# A nanobody against a dinitrogenase iron-molybdenum cofactor biosynthesis protein

## The starting complex

The starting design is a 125-residue nanobody (VHH) whose three binding loops, the CDRs, face a dinitrogenase iron-molybdenum cofactor biosynthesis protein from Spirochaetota. All structures and binding changes here are computed, and none is confirmed by measurement.

Target sequence: MKTAIPTNDKISISNVFGRAEYFAIFDESGIVEILDNRENAKLPGGAGINTAQALIKNEVNRIITIDFGPKAKDTIKDRNIEVIMVKEEKTINDLIKQYK

Starting binder: QVQLQESGGGLVQAGGSLRLSCAASGRTDSIDLMGWFRQAPGKEREFVAAILWIYGSTKYVDSVKGRFTISRDNSKNTVYLEMNSLKPEDTAVYYCGAGRPGNLLKGGAEEYDYWGQGTQVTVSS

Predicted structure:
Amino acid sequence: MKTAIPTNDKISISNVFGRAEYFAIFDESGIVEILDNRENAKLPGGAGINTAQALIKNEVNRIITIDFGPKAKDTIKDRNIEVIMVKEEKTINDLIKQYK
Amino acid sequence: QVQLQESGGGLVQAGGSLRLSCAASGRTDSIDLMGWFRQAPGKEREFVAAILWIYGSTKYVDSVKGRFTISRDNSKNTVYLEMNSLKPEDTAVYYCGAGRPGNLLKGGAEEYDYWGQGTQVTVSS
């Protein structure tokens, strides 16, 4: 299972999804990838759609995020991708321990 | 720009041990992935081991699992490859690579933007 967490500093979860600069990607063995999302993050429009598409291409199965907009939701709707919404800022390490 | 300098290579008898070092300098705060590759004469460069700098996650080629250990020292911007139980087939030039946001699982040279000059490891029978 491949899980993505948006982050700007590679340490803490980002408050935003589509405009996050990076995604930390983890599986059962721990974090295995840092996905560079800065090209999508600086788009004048459609950041959420393009970011969701990038995660689909990366074969992500689960997203843990504070925010997840309706256009991103529609983009993944027919994919087997779980979205876990969290309400508070935490470190990526704490989130991995909680949802591993 | 990032500069990488390998050291620690040499000649060793089969069954012996060596520790390779790769010191990084320059704009090292942008480096997420570091790894070791090796190239024997007439062969393509082969992935050996990699580490995600911030997280410490590691991956090894199967042929070195249990014998080689990749590690890092954040205070020195240095990655190590501890090689134990060396075999003649480990003989190669060992290269250190470094990359910006990267994928530990891919293991290909294209994940690495910067390379060192290499250090020779020779394992005699």

Numbering runs sequentially along each chain rather than following an antibody scheme.

The binder's CDR3 lies along a target strand. Gly102 and Leu104 form backbone-to-backbone hydrogen bonds with target Ile34 and Val32, respectively, while Pro101, Asn103 and Leu105 add side-chain contacts. In CDR2, Leu52 rests on target Ile31 and Val32, Ile54 meets target Lys10, and Tyr55 and Ser57 hydrogen-bond to the target backbone at Lys10 and Ile31, respectively. Asp32 of CDR1 forms a salt bridge with the same lysine.

Each candidate is built on and compared with the baseline, the best design so far. Replacements are always in the binder.

## CDR3 along the target strand

Relative to the baseline, p.Pro101Tyr makes the predicted interaction with the target far weaker. Proline fits against target Tyr22, Ile34 and Asp36, whereas the tyrosine candidate has no reliable modelled pose. The aromatic ring may be too large for this space.

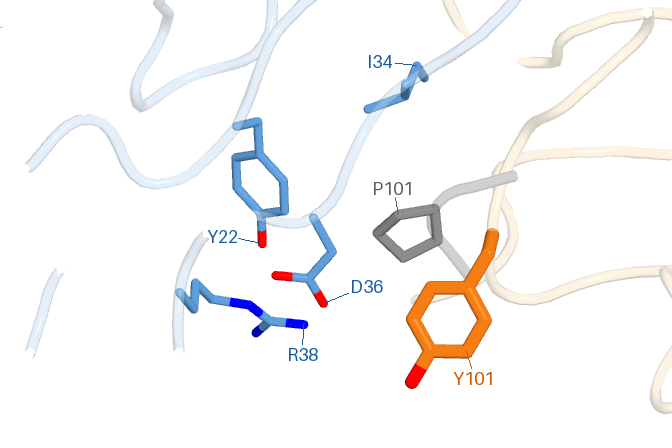
The p.Pro101Tyr site beside target Tyr22, Ile34 and Asp36, with the old side chain gray, the new one orange and target residues blue. These views use one predicted model apiece and draw its polar contacts as dashes; the description keeps to bonds found in a majority of the models.

If p.Pro101Ala is introduced instead, the target is expected to find the binder about as tight a partner as before. Alanine keeps only the contact with target Asp36, so the proline ring appears dispensable. With no clear gain, the baseline stays.

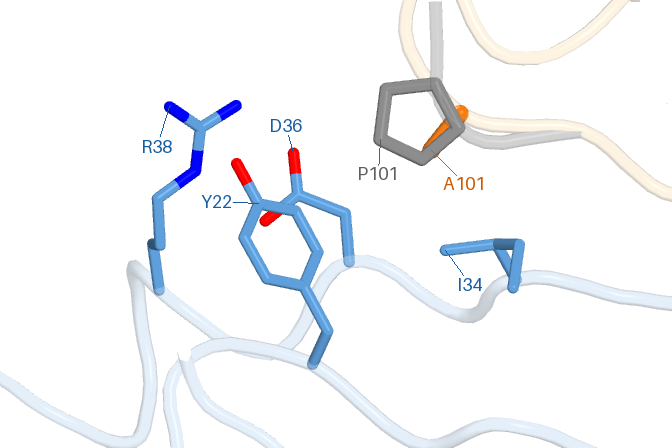
The p.Pro101Ala replacement near target Tyr22, Ile34 and Asp36.

The replacement p.Leu105Glu leaves the binder's predicted hold looser. Leucine covers target Val32, and with glutamate the complex cannot be modelled confidently. A charged group is probably a poor neighbour for that hydrophobic side chain.

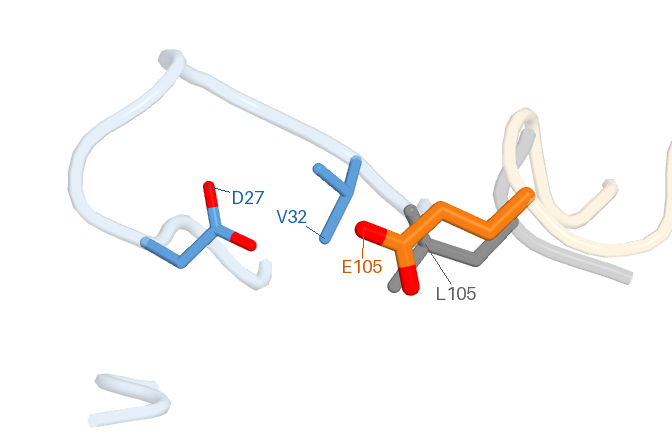
The p.Leu105Glu site with target Asp27 and Val32.

The affinity of the p.Gly102Ser candidate is estimated to be far below the baseline's. Glycine pairs its backbone with target Ile34, and serine yields no dependable pose. Lacking a side chain, glycine can approach closely and adopt unusual backbone angles, either of which may be needed here.

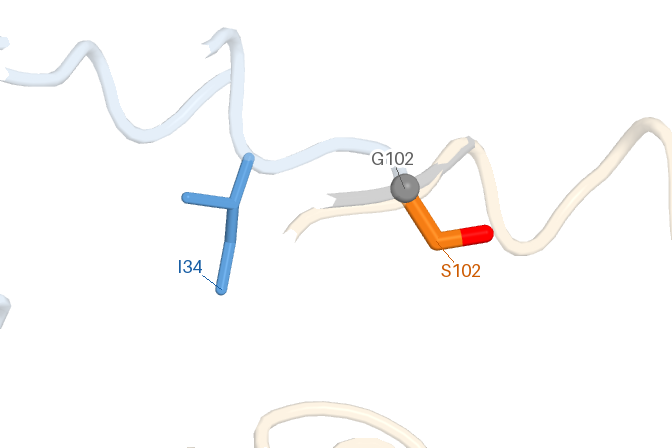
The p.Gly102Ser site beside target Ile34.

A candidate combining p.Arg100Glu and p.Asn103Ser performs far worse than the baseline in the prediction. Arg100 has no persistent target contact, while Asn103 lies against target Glu33 and hydrogen-bonds to it. The altered binder has no trustworthy placement, and the loss cannot be assigned to either replacement.

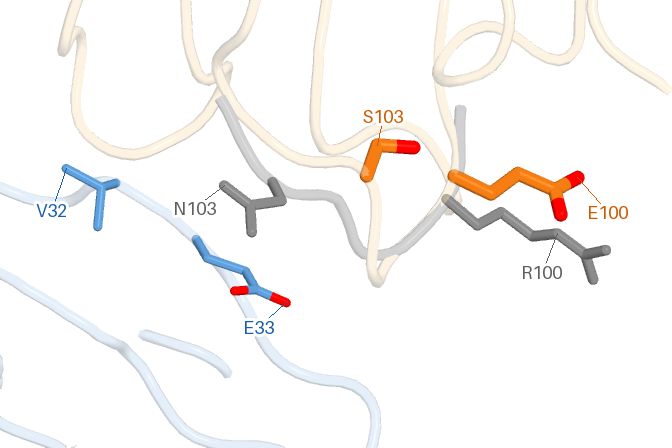
The p.Arg100Glu and p.Asn103Ser sites, shown with target Val32 and Glu33.

With p.Pro101Ala and p.Asn103Ser together, predicted affinity increases, and this candidate becomes the baseline. Ala101 touches target Ile34 alone, and Ser103 rests on Glu33 without asparagine's hydrogen bond. These reduced contacts do not explain the gain. Since alanine alone is neutral, serine seems to help in its company, perhaps by letting the loop settle differently.

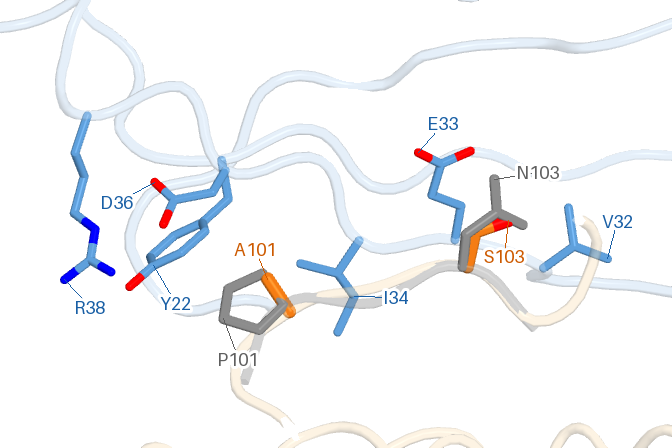
The p.Pro101Ala and p.Asn103Ser replacements near target Tyr22, Glu33, Ile34 and Asp36.

## CDR2 and its CDR3 neighbours

Pairing p.Tyr55Ile with p.Ala101Met makes the computed interaction far weaker than the baseline's. Tyr55 contacts target Lys10, Ile31 and Ile34 and hydrogen-bonds to the Lys10 backbone, while Ala101 touches Ile34. No convincing pose emerges for the pair. Losing the tyrosine's ring and hydroxyl, crowding position 101, or both could be responsible.

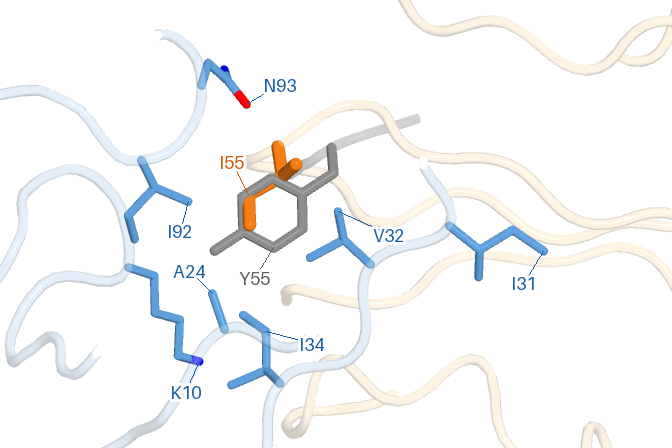
The p.Tyr55Ile site among target Lys10, Ile31, Ile34, Ile92 and Asn93.

Given p.Ile54Gln, the binder is predicted to be a much looser partner. Isoleucine only grazes target Lys10, Ile11 and Ile34. Glutamine still brushes Lys10 and Ile11, and binder Lys106 gains a salt bridge with target Glu33. Such modest changes hardly account for the large loss, though the branched, nonpolar isoleucine may help shape CDR2.

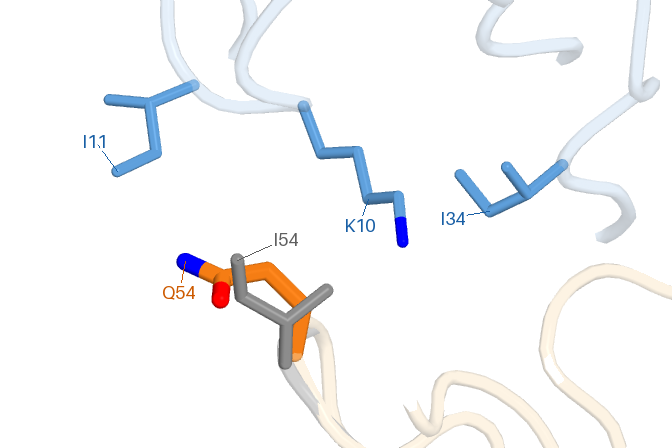
The p.Ile54Gln replacement near target Lys10, Ile11 and Ile34.

Together, p.Leu52Phe and p.Ser103Arg leave the modelled hold far looser. In the baseline, Leu52 sits against target Ile31, Val32 and Glu33, and Ser103 against Glu33. Arginine might seem a natural partner for that glutamate, yet the candidate has no reliable pose. Both new side chains are larger, and either could obstruct the fit.

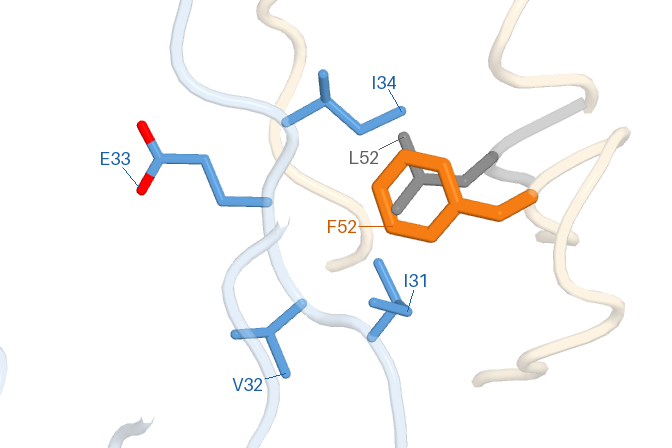
The p.Leu52Phe site facing target Ile31, Val32, Glu33 and Ile34.

## The CDR3 side chains at 101 and 105

The p.Leu105Val candidate's affinity is estimated to be lower than the baseline's. Leucine now reaches target Lys2 as well as Val32, whereas the shorter valine meets only Val32. The salt bridge from binder Lys106 to target Glu33 appears again, without rescuing the result.

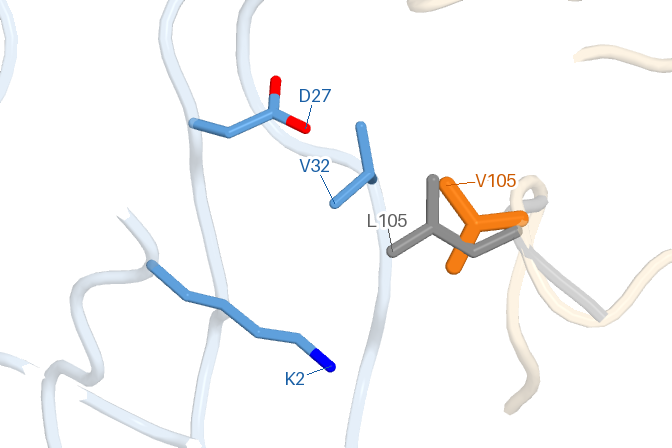
The p.Leu105Val replacement with target Lys2, Asp27 and Val32.

Against the target, p.Ala101Ile is predicted to perform worse than the baseline. Isoleucine exchanges alanine's contact with target Ile34 for contacts with Tyr22 and Asp36. Elsewhere, the Lys106 salt bridge forms, but binder Asp32 loses its packing against target Lys10. Taken with the tyrosine result, this suggests that bulk at 101 disturbs the fit.

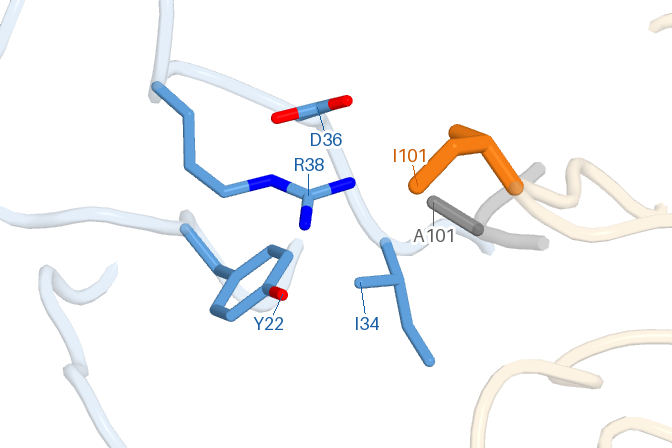
The p.Ala101Ile replacement near target Tyr22, Ile34 and Asp36.

With p.Leu105Thr, computed affinity is roughly maintained, and the baseline is unchanged. Like valine, threonine keeps target Val32, loses Lys2 and is accompanied by the Lys106 salt bridge. The contacts therefore do not explain why these similarly shaped residues fare differently. Neither length nor hydrophobicity alone accounts for this position.

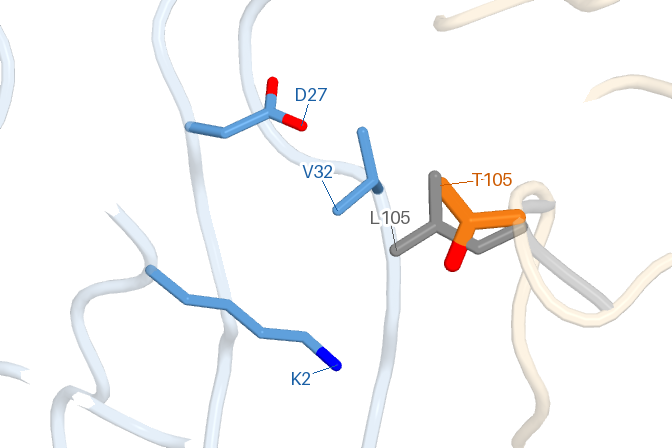
The p.Leu105Thr replacement with target Lys2, Asp27 and Val32.

## Around target Lys10 and the adjacent strand

Relative to the baseline, p.Asp32Ile makes the predicted interaction far weaker. Isoleucine retains aspartate's packing against target Lys10 and Ile34 but cannot form its salt bridge. Binder Ser30 and Arg100 gain backbone hydrogen bonds to Lys10, yet these do not offset the change. The bulky, branched side chain may sit poorly beside the lysine.

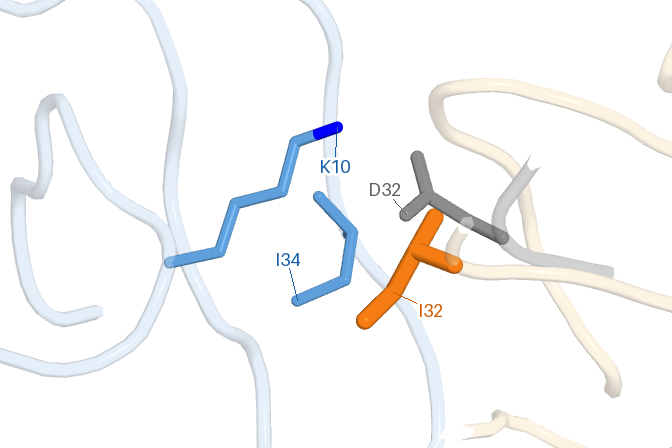
The p.Asp32Ile replacement beside target Lys10 and Ile34.

If p.Leu52Val is introduced, the target is expected to find the binder a far looser partner. Leucine spans target Ile31, Val32 and Glu33, while valine gives no dependable pose. Both are hydrophobic, so the position probably requires leucine's particular reach and shape.

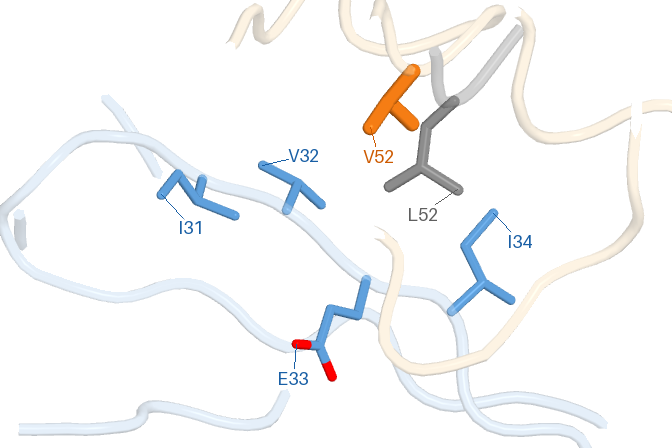
The p.Leu52Val site facing target Ile31, Val32, Glu33 and Ile34.

The replacement p.Asp32Ala leaves the predicted hold tighter and is carried into the baseline. Alanine gives up the salt bridge but still contacts target Lys10 and Ile34. Binder Ser30 and Arg100 gain backbone hydrogen bonds to Lys10, and Tyr55 trades target Ile34 for Asn93.

Isoleucine also loses the bridge and gains those bonds, with the opposite outcome. The difference plausibly lies in size: a methyl group may let the loops close around the lysine without crowding.

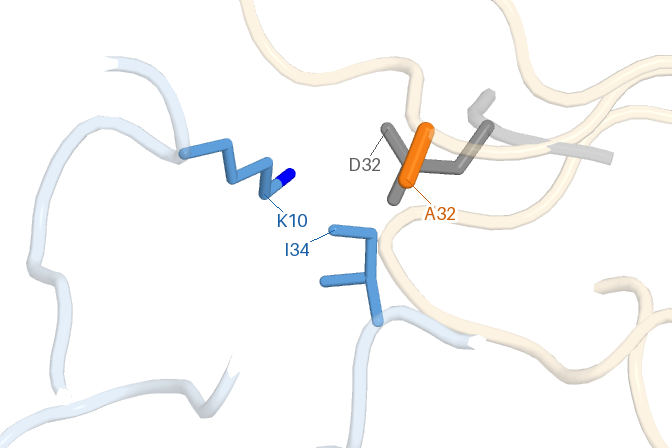
The p.Asp32Ala replacement beside target Lys10 and Ile34.

The affinity of a candidate carrying p.Tyr55Trp and p.Leu104Trp is estimated to be far below the baseline's. Tyr55 bonds to the target's Lys10 backbone and contacts Ile31, Ile92 and Asn93. Leu104 both covers target Val32 and pairs with its backbone. With the tryptophans, the binder cannot be placed confidently. Either large ring could disrupt the fit, and their effects are not separated.

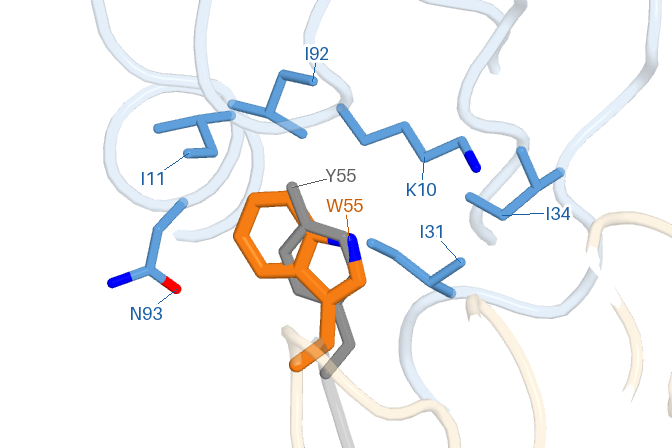
The p.Tyr55Trp site among target Lys10, Ile31, Ile92 and Asn93.

The p.Arg100Glu candidate is predicted to perform better than the baseline and takes its place. Arg100 holds a positive charge close to target Arg38. Glutamate turns this likely repulsion into a salt bridge and keeps the backbone hydrogen bond to target Lys10.

The same replacement, paired with p.Asn103Ser, fares far worse in the starting design. Its benefit therefore seems to depend on the surroundings, which now include Ala32 and Ala101.

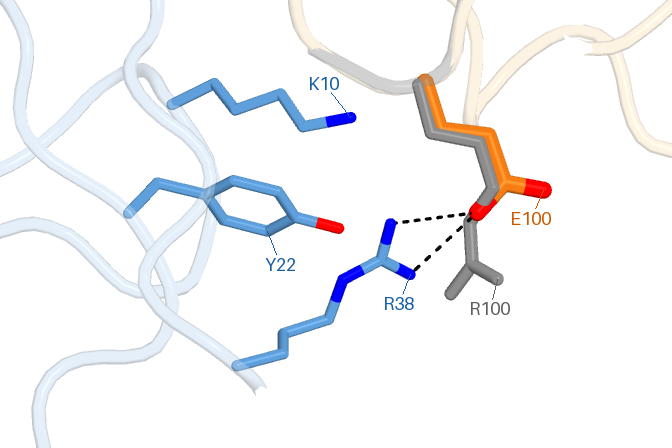
The p.Arg100Glu replacement with target Lys10, Tyr22 and Arg38.

## The assembled interface

The best design overall carries p.Asp32Ala, p.Arg100Glu, p.Pro101Ala and p.Asn103Ser. It is predicted to bind far better than the starting design, with a confidently modelled interface.

Final binder: QVQLQESGGGLVQAGGSLRLSCAASGRTDSIALMGWFRQAPGKEREFVAAILWIYGSTKYVDSVKGRFTISRDNSKNTVYLEMNSLKPEDTAVYYCGAGEAGSLLKGGAEEYDYWGQGTQVTVSS

In this model, Ala101 contacts target Tyr22, Ile34 and Asp36. The unchanged binder Lys106 forms a salt bridge with target Glu33 and a hydrogen bond with Asn58.

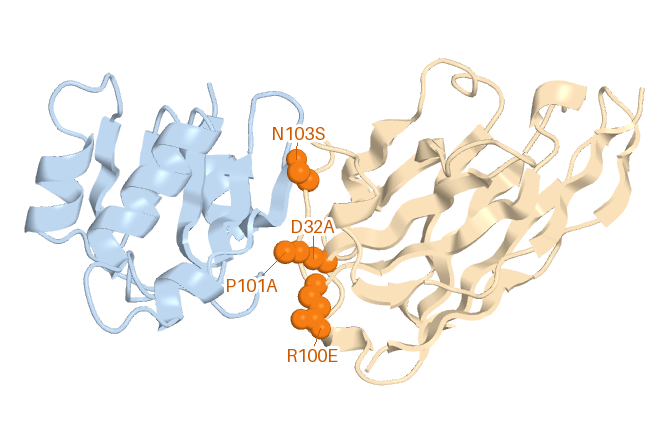
The final complex, with the target pale blue, the binder pale orange and side chains that differ from the start as orange spheres.

## What the target wants from a binder

The predictions favor a CDR3 that pairs its backbone with target Val32 and Ile34 through Leu104 and Gly102. Glycine is preferred at 102, alongside compact residues: alanine at 101 with serine at 103. Position 105 accepts leucine or threonine against target Val32, but fares worse with valine or glutamate.

In CDR2, they favor keeping Leu52 against target Ile31 and Val32, Ile54 beside Lys10, and the hydrogen bonds of Tyr55 and Ser57 to the target backbone. The evidence for Tyr55 and Leu104 comes only from paired replacements, and Ser57 is untested.

Near target Lys10, alanine at binder position 32 is favored over a salt-bridging aspartate. With the small residues in place, glutamate at 100 complements target Arg38. The changes to avoid are bulk at binder positions 32 and 101, shortening Leu52, glutamine at 54, and even a side chain as small as serine at 102.